The target is the Stage 0 sporulation protein A homolog from Clostridia, possibly a single domain of it.

Target sequence: MYRIAVCDDEKIVREEVGKLIQEWNSEAEIRTFSCGEDLLEDYQSYDAVFLDIDMQGMNGIEAGKAIRRVDRDVKIVYLTAYRDYVAGAFGVHAFQYLLKPVNKKEIINVLEEIFRYRKKPDEKIILDFHTVDGIACLPVESIYFFEYENRRIRIVTQKEEYYMVERIGNVAKRMKDFGFSMPHQSFSINMLHVKNVKGQHIYLDNGMEIPLSQKKQKIWKQELTAWLSARLEKSLGGEK

Starting nanobody, numbered sequentially like the target: EVQLVESGGGLVQAGGSLRLSCVASGIDFKYSVLAWYRQPPGNERDWVATILGKYADYADSVKGRFTVSRDNAKNTLYLQMNSLEPEDTATYYCWDYLSNIWGQGTLVTVSS

This is the structural model for those sequences.
């Protein structure tokens, strides 16, 4: 179940955005607020916050900065009347800025991007793999990478390793829809677990290092950039 | 005028517990971002915990041992400290983000 806040001093905007979120996912829990102060007083663990910039009293930029002092993970989507309002957002890692009046396509696109690679709060994506020791049912988020090794595929997870007889290309094709990519002909890695990239090496958040082949650098970096863009968006002035 | 006043510090044996209080005046307490910091003797001030509404975050060194909470009716921020270690010895400060005001601090000494 997704938890989403909508904060805007205009009732019609709160109702329209709330309606579109419900149409997108009827199980989403939506809370609405008419001012920034009320949002902050009742602040809790939200997956996303749609936040009007131009409000009386505490404006949306101030509210967003306060939220970021304690919650760095929530996706903040600002609602703004003007393209150039971004200058006041220093210190806020906003997911995206939407121009008012917001439309259905924009709201749905933003929601799809926010949740494209996220597990639901009460739901995990679990896939089965035919390993040499039987069927393994693995949460996708627990998988760091698949490696071609000694005529088998090594599956490295948070808890243990598995082996299966399969072609790395088939694994990569299947796992592409789940945020995996191939930085090297022998590896399909979970982009969720990439910590940084230095030279020809990729460092995962479990401390492991994956090679980035010279041949794959352009294609893989394009894939990583596309995936990062889905998780982090800036306003139309974002190149500045 | 904004004031933050900490209390509840003292001397405690390792493994013991203390509860610190921070009474605030002159701020919009209910929607403030409030935090606890600590300054060990001879060292820099370190972040301990932050709370906004019902959401709290903690430094790794205190997770599971310390709990931050607030009482909006009393304009009071609390820090419950359990399983205290000598390394927790410090002057503890409360801080309000919106005003950028610090309290004067309360000393916690944990003996081995």
């Amino acid at each position: 179940m997704y938890r989403i806040a909508v904060c805007d001093d205009e009732k019609i905007v709160r109702e329209e955005v709330g309606k579109l979120i419900q149409e997108w996912n009827s199980e989403a829990e939506i809370r609405t607020f008419s001012c920034g102060e009320d949002l902050l007083e009742d602040y809790q663990s939200y997956d996303a916050v749609f936040l009007d910039i131009d409000m009386q009293g505490m404006n949306g930029i101030e509210a967003g900065k306060a939220i970021r002092r304690v919650d760095r993970d929530v996706k903040i989507v600002y609602l703004t009347a003007y393209r150039d309002y971004v200058a006041g957002a220093f210190g806020v890692h906003a997911f995206q800025y939407l121009l008012k009046p917001v439309n259905k396509k924009e709201i749905i696109n933003v929601l799809e991007e926010i949740f494209r690679y996220r597990k639901k709060p009460d739901e995990k994506i679990i896939l089965d793999f035919h390993t040499v020791d039987g069927i393994a049912c693995l949460p996708v988020e627990s998988i760091y990478f698949f490696e071609y090794e000694n005529r088998r595929i090594r599956i490295v997870t948070q808890k243990e390793e598995y082996y299966m007889v399969e072609r790395i290309g088939n694994v990569a094709k299947r796992m592409k829809d789940f945020g995996f990519s191939m930085p090297h002909q022998s590896f399909s890695i979970n982009m969720l677990h990439v910590k940084n990239v230095k030279g020809q090496h990729i460092y995962l958040d479990n401390g492991m290092e994956i090679p980035l082949s010279q041949k794959k650098q352009k294609i893989w970096k394009q894939e990583l950039t596309a995936w990062l863009s889905a998780r982090l968006e800036k306003s139309l002035g974002g190149e500045k | 005028e904004v004031q933050l006043v900490e209390s509840g510090g003292g001397l405690v044996q390792a493994g013991g517990s203390l509860r610190l209080s921070c009474v605030a005046s002159g701020i919009d307490f209910k929607y403030s971002v409030l935090a606890w910091y600590r300054q060990p003797p001879g060292n820099e001030r370190d972040w301990v915990a932050t709370i906004l509404g019902k959401y709290a975050d903690y430094a790794d060194s205190v997770k599971g041992r310390f709990t931050v909470s607030r009482d909006n009716a009393k304009n009071t921020l609390y820090l419950q400290m359990n399983s205290l270690e000598p390394e927790d010895t410090a002057t503890y400060y409360c801080w309000d983000y919106l005003s950028n005001i610090w309290g004067q601090g309360t000393l916690v000494t944990v003996s081995s």

All structures and binding effects here are computed rather than measured, and may be mistaken.

## Trial 1

Problem: The reference, meaning the best design so far, is initially the starting nanobody. Its Tyr55 in CDR2 lies against target Tyr43, Gln44, Ser45, Val70 and Asp71, and its Tyr97 in CDR3 against Lys65, Ala66 and Arg69. What does Y55W+Y97H do?

Solution: Predicted affinity falls sharply, and the reference stays. The variant cannot be placed reliably on the target, so neither edit can be singled out.

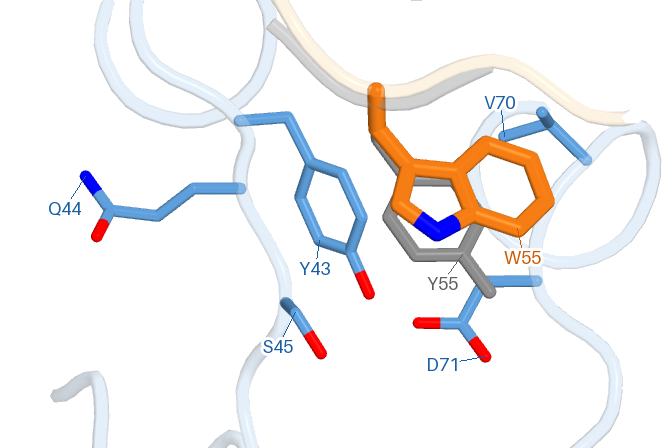
Y55W beside target Tyr43, Gln44, Ser45, Val70 and Asp71, with the old side chain gray, the new one orange and the target's residues blue. Only one of the repeated predictions is pictured each time, with dashes for its possible hydrogen bonds; the text goes by what most predictions agree on, which may be fewer bonds.

## Trial 2

Problem: Y97D alone puts an acid in place of the binder ring touching target Lys65, Ala66 and Arg69. How does it fare?

Solution: Predicted affinity rises, and Y97D enters the reference. Binder Asp97 forms a salt bridge with target Arg69. That charge pairing probably outweighs the lost ring contacts and binder Trp95's lost contact with Arg69.

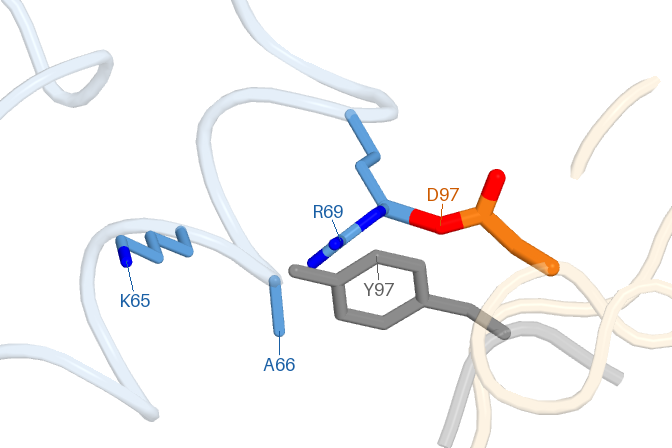
Y97D with target Lys65, Ala66 and Arg69.

## Trial 3

Problem: Binder Val33 in CDR1 touches target Ala66 and Arg69. Binder Tyr55 retains its neighbours and has a backbone hydrogen bond to target Tyr43. What follows from V33I+Y55S?

Solution: The modelled interaction gets much weaker, with no dependable pose, and both edits are dropped. Isoleucine may crowd the target helix, or serine may offer too little nonpolar surface.

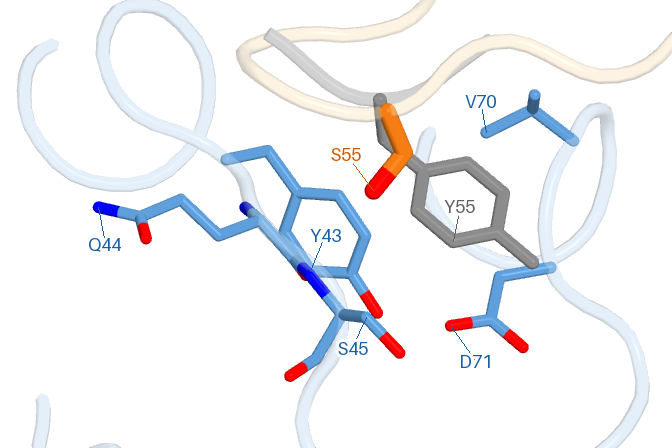
Y55S with target Tyr43, Gln44, Ser45, Val70 and Asp71.

## Trial 4

Problem: Binder Gly53 in CDR2 grazes target Leu40, Glu41 and Tyr43, while binder Asp97 pairs with target Arg69. What is the effect of G53K+D97N?

Solution: Predicted binding is far weaker, so the reference stands. No trustworthy complex emerges. Asparagine lacks the charge for a salt bridge, and lysine may not fit where glycine sits.

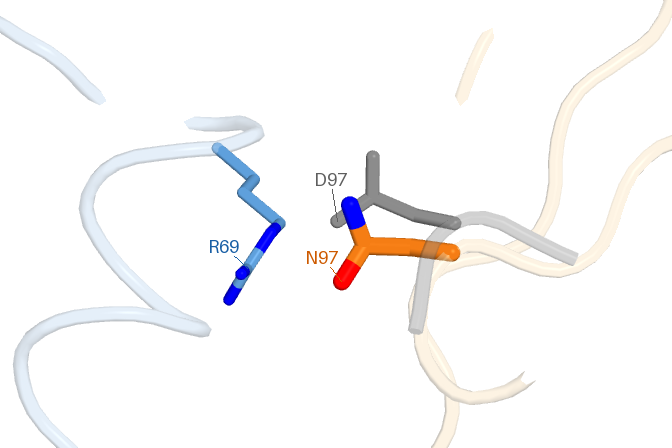
D97N beside target Arg69.

## Trial 5

Problem: Y55T+D97S shrinks both the binder's tyrosine by target Tyr43 and Val70 and its aspartate paired with target Arg69. Which way does binding move?

Solution: Computed binding goes down steeply, and neither edit is kept. The pose is uncertain, but losing the charge opposite Arg69 is again a plausible contributor.

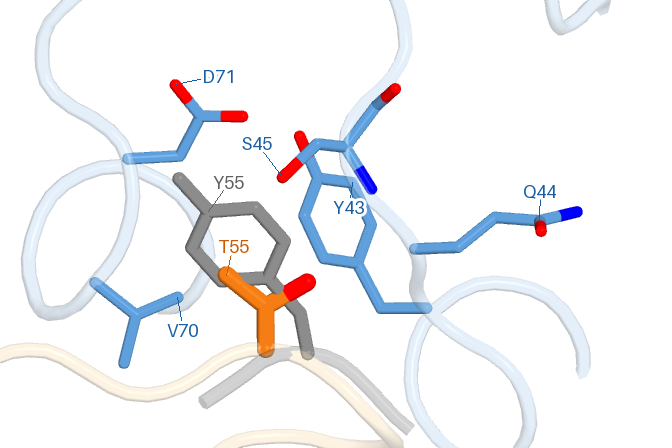
Y55T with target Tyr43, Gln44, Ser45, Val70 and Asp71.

## Trial 6

Problem: G53F+Y55H adds a ring where binder Gly53 skims target Leu40, Glu41 and Tyr43, and changes the ring lying along target Tyr43 to Ser45. What happens?

Solution: Predicted affinity is much lower, leaving the reference unchanged. No binding position is convincing. Phenylalanine may lack room, or histidine may be too polar beside target Val70.

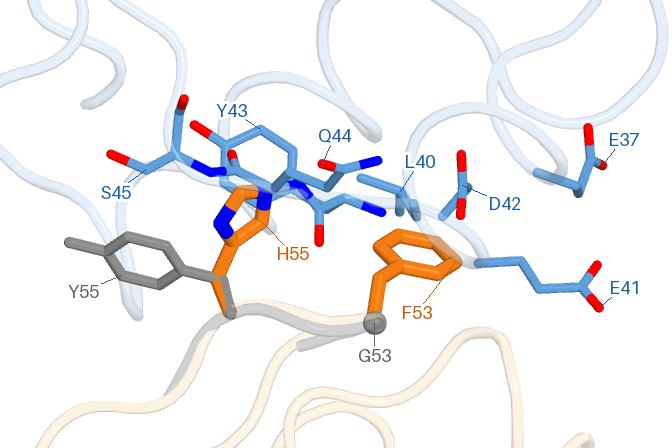
G53F+Y55H with target Glu37 and Leu40 through Ser45.

## Trial 7

Problem: Binder Tyr55 spans target Tyr43 to Ser45, Val70 and Asp71, whereas binder Leu98 in CDR3 has no lasting target contact. How does Y55V+L98V compare?

Solution: The modelled interaction gets stronger, and both edits carry forward. Binder Val55 touches only target Tyr43, Gln44 and Val70, without the backbone bond, and Val98 has no persistent partner. Binder Leu52 now reaches target Ala66. A compact nonpolar residue at 55 may let CDR2 settle better, though neither edit is tested alone.

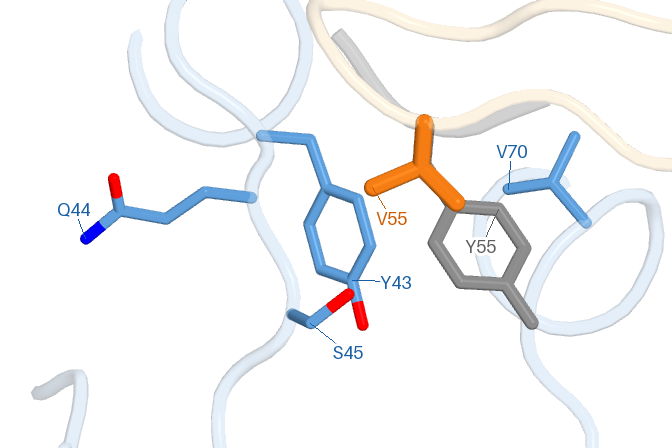
Y55V with target Tyr43, Gln44, Ser45 and Val70.

## Trial 8

Problem: Binder Lys54 makes a salt bridge with target Asp42 and a backbone hydrogen bond with Tyr43. Binder Val55 rests on target Tyr43, Gln44 and Val70. What does K54D+V55L bring?

Solution: Predicted affinity falls a long way, and the reference holds. With no reliable structure, the reason is a guess: an aspartate facing target Asp42 would turn attraction into repulsion, and leucine's shape may also matter.

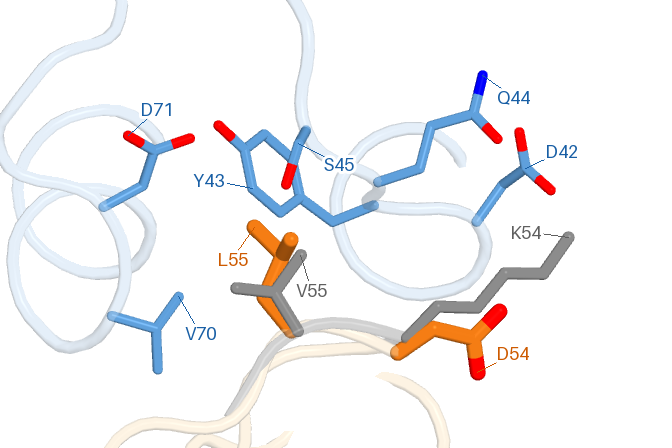
K54D+V55L with target Asp42 through Ser45, Val70 and Asp71.

## Trial 9

Problem: In CDR2, binder Ile51 only brushes target Val70, and Gly53 lightly meets target Leu40, Glu41 and Tyr43. What comes of I51M+G53H?

Solution: Computed binding goes far down, the placement is doubtful, and the pair is discarded. Lysine, phenylalanine and histidine at 53 all accompany large losses. This suggests the loop needs glycine's small size or flexibility, although each comes with another edit.

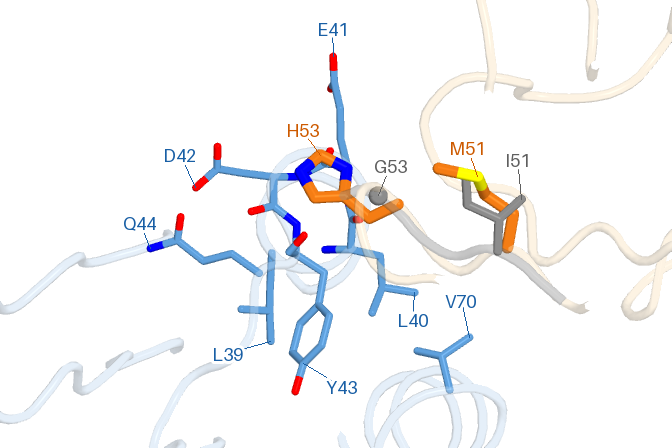
I51M+G53H with target Leu39 through Gln44 and Val70.

## Trial 10

Problem: I51L+K54V alters the binder residue just reaching target Val70 and the lysine bonded to target Asp42 and Tyr43. What is the result?

Solution: Predicted binding is much weaker, and the reference remains. No pose is well supported. Valine cannot form the salt bridge, and leucine at 51 may disturb the loop's support.

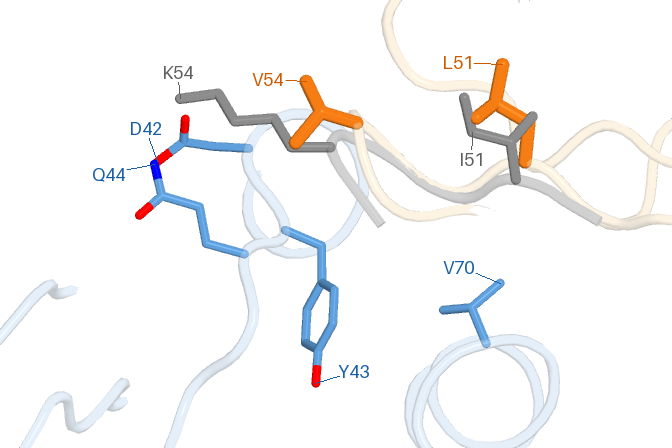
I51L+K54V with target Asp42, Tyr43, Gln44 and Val70.

## Trial 11

Problem: Binder Tyr31 in CDR1 covers target Glu37, Leu40, Glu41 and Met58, and binder Val55 meets target Tyr43, Gln44 and Val70. How does Y31T+V55I perform?

Solution: Predicted affinity is lower, so neither edit stays. Binder Thr31 reaches only target Glu37, while Ile55 adds Ser45. Uncovering the nonpolar Leu40 and Met58 probably costs more than any gain at 55.

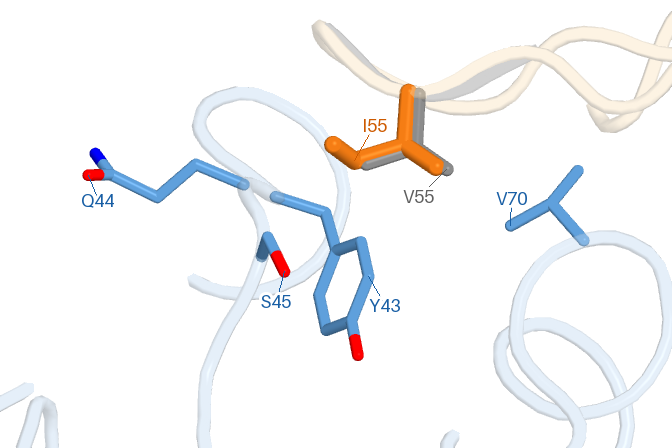
V55I with target Tyr43, Gln44, Ser45 and Val70.

## Trial 12

Problem: Binder Lys30 in CDR1 leans on target Glu41, and binder Val98 has no regular partner on the target. What does K30R+V98F change?

Solution: Computed binding goes up, and this variant becomes the reference. Binder Arg30 forms a salt bridge with target Glu41, and Phe98 settles against target Met58 and Ala66. Arginine's broad charged tip and phenylalanine's nonpolar ring both seem suited to these partners, but their shares cannot be separated.

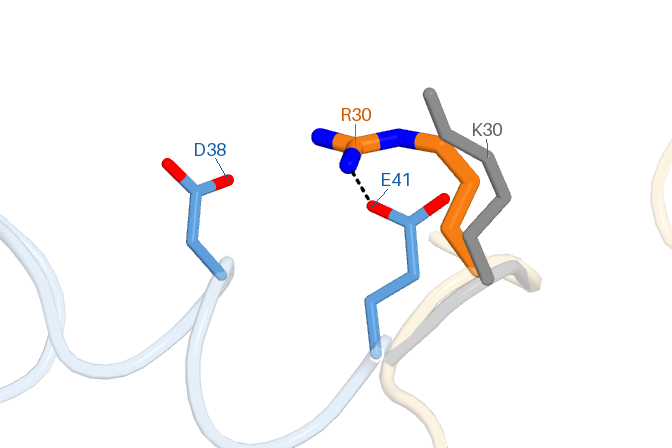
K30R with target Asp38 and Glu41.

## Trial 13

Problem: Binder Tyr31 contacts target Glu37, Leu40, Glu41 and Met58, and binder Asp97 bridges to target Arg69. Where does Y31I+D97Y lead?

Solution: The modelled interaction gets weaker, and the reference is retained. Binder Ile31 misses target Met58, and Leu52 leaves target Ala66. Binder Tyr97 touches target Ala66 and Arg69, and Trp95 regains Arg69. As in trial 2, this packing appears to be worth less than the salt bridge, though Y31I may share the cost.

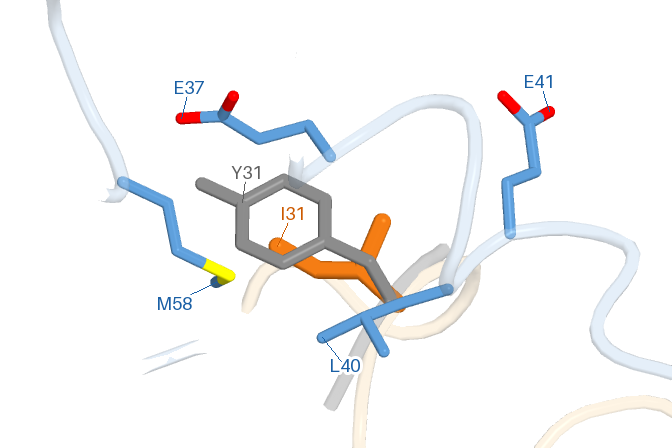
Y31I with target Glu37, Leu40, Glu41 and Met58.

## Trial 14

Problem: Y31I+K54G replaces the binder's ring over target Glu37, Leu40, Glu41 and Met58, along with its lysine bonded to target Asp42 and Tyr43. What is the outcome?

Solution: Predicted affinity falls, and both edits are set aside. Binder Gly54 keeps the backbone bond to target Tyr43 but loses the Asp42 salt bridge. Binder Ile31 again misses target Met58, and Phe98 loses target Ala66. A new contact between binder Asp57 and target Val70 apparently cannot compensate.

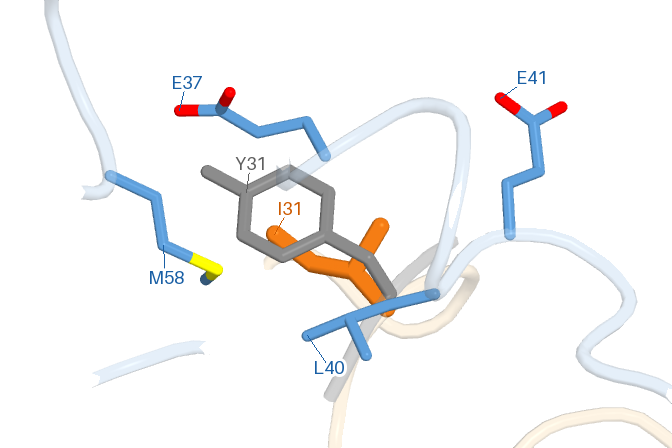
Y31I amid target Glu37, Leu40, Glu41 and Met58.

## Trial 15

Problem: Binder Arg30 pairs with target Glu41, and binder Thr50 in CDR2 sits against target Val70. What does R30L+T50D do?

Solution: Predicted binding is far weaker, no credible pose is found, and the reference stays. Leucine gives up a salt bridge and aspartate would put a charge against a nonpolar side chain, so either could be responsible.

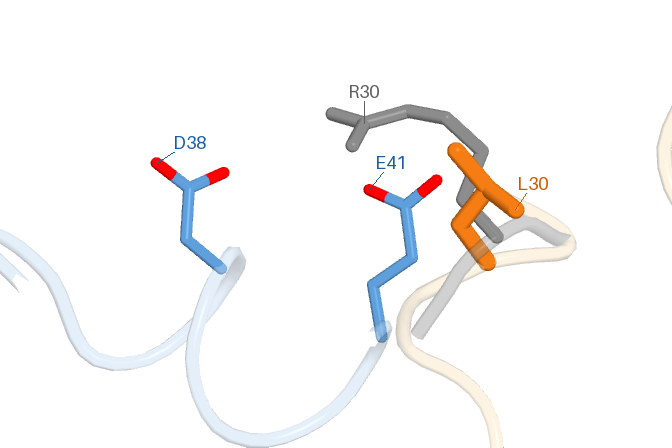
R30L with target Asp38 and Glu41.

## What the target wants

The best design comes from trial 12 and carries K30R+Y55V+Y97D+V98F. Its predicted affinity is much higher than the starting nanobody's, with moderate confidence in the modelled interface.

Final sequence: EVQLVESGGGLVQAGGSLRLSCVASGIDFRYSVLAWYRQPPGNERDWVATILGKVADYADSVKGRFTVSRDNAKNTLYLQMNSLEPEDTATYYCWDDFSNIWGQGTLVTVSS

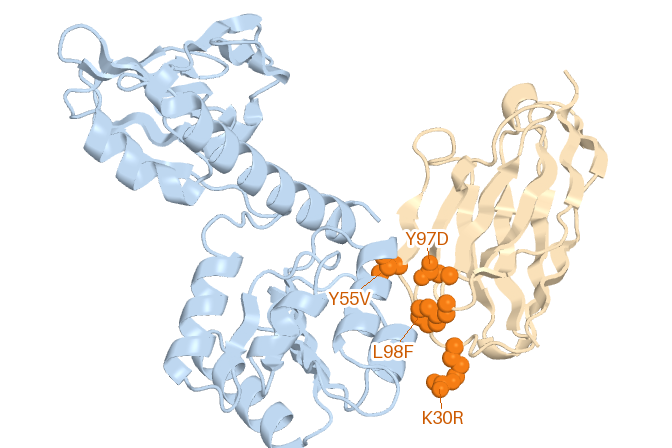
The final complex, with the target pale blue, the binder pale orange and the side chains that differ from the start as orange spheres.

The predictions favor complementary charges around a nonpolar centre. Binder Arg30 and Lys54 meet target Glu41 and Asp42, while binder Asp97 and the unedited Asp57 meet target Arg69 and Arg72. Only the benefit of Asp97 is shown by an isolated edit.

In the centre, binder Leu52, also unedited, touches target Leu40, Tyr43, Ala66, Ile67 and Val70, supported by Val33 on Ala66 and Thr50 on Val70. The favored side chains nearby are aromatic at binder positions 31 and 98, both reaching target Met58, and a compact valine at 55.

The predictions argue against removing the charges at binder positions 30, 54 and 97, shrinking Tyr31, enlarging Gly53, replacing Ile51 or placing an acid at 50. Because these warnings rest largely on paired edits, they remain tentative for any single position.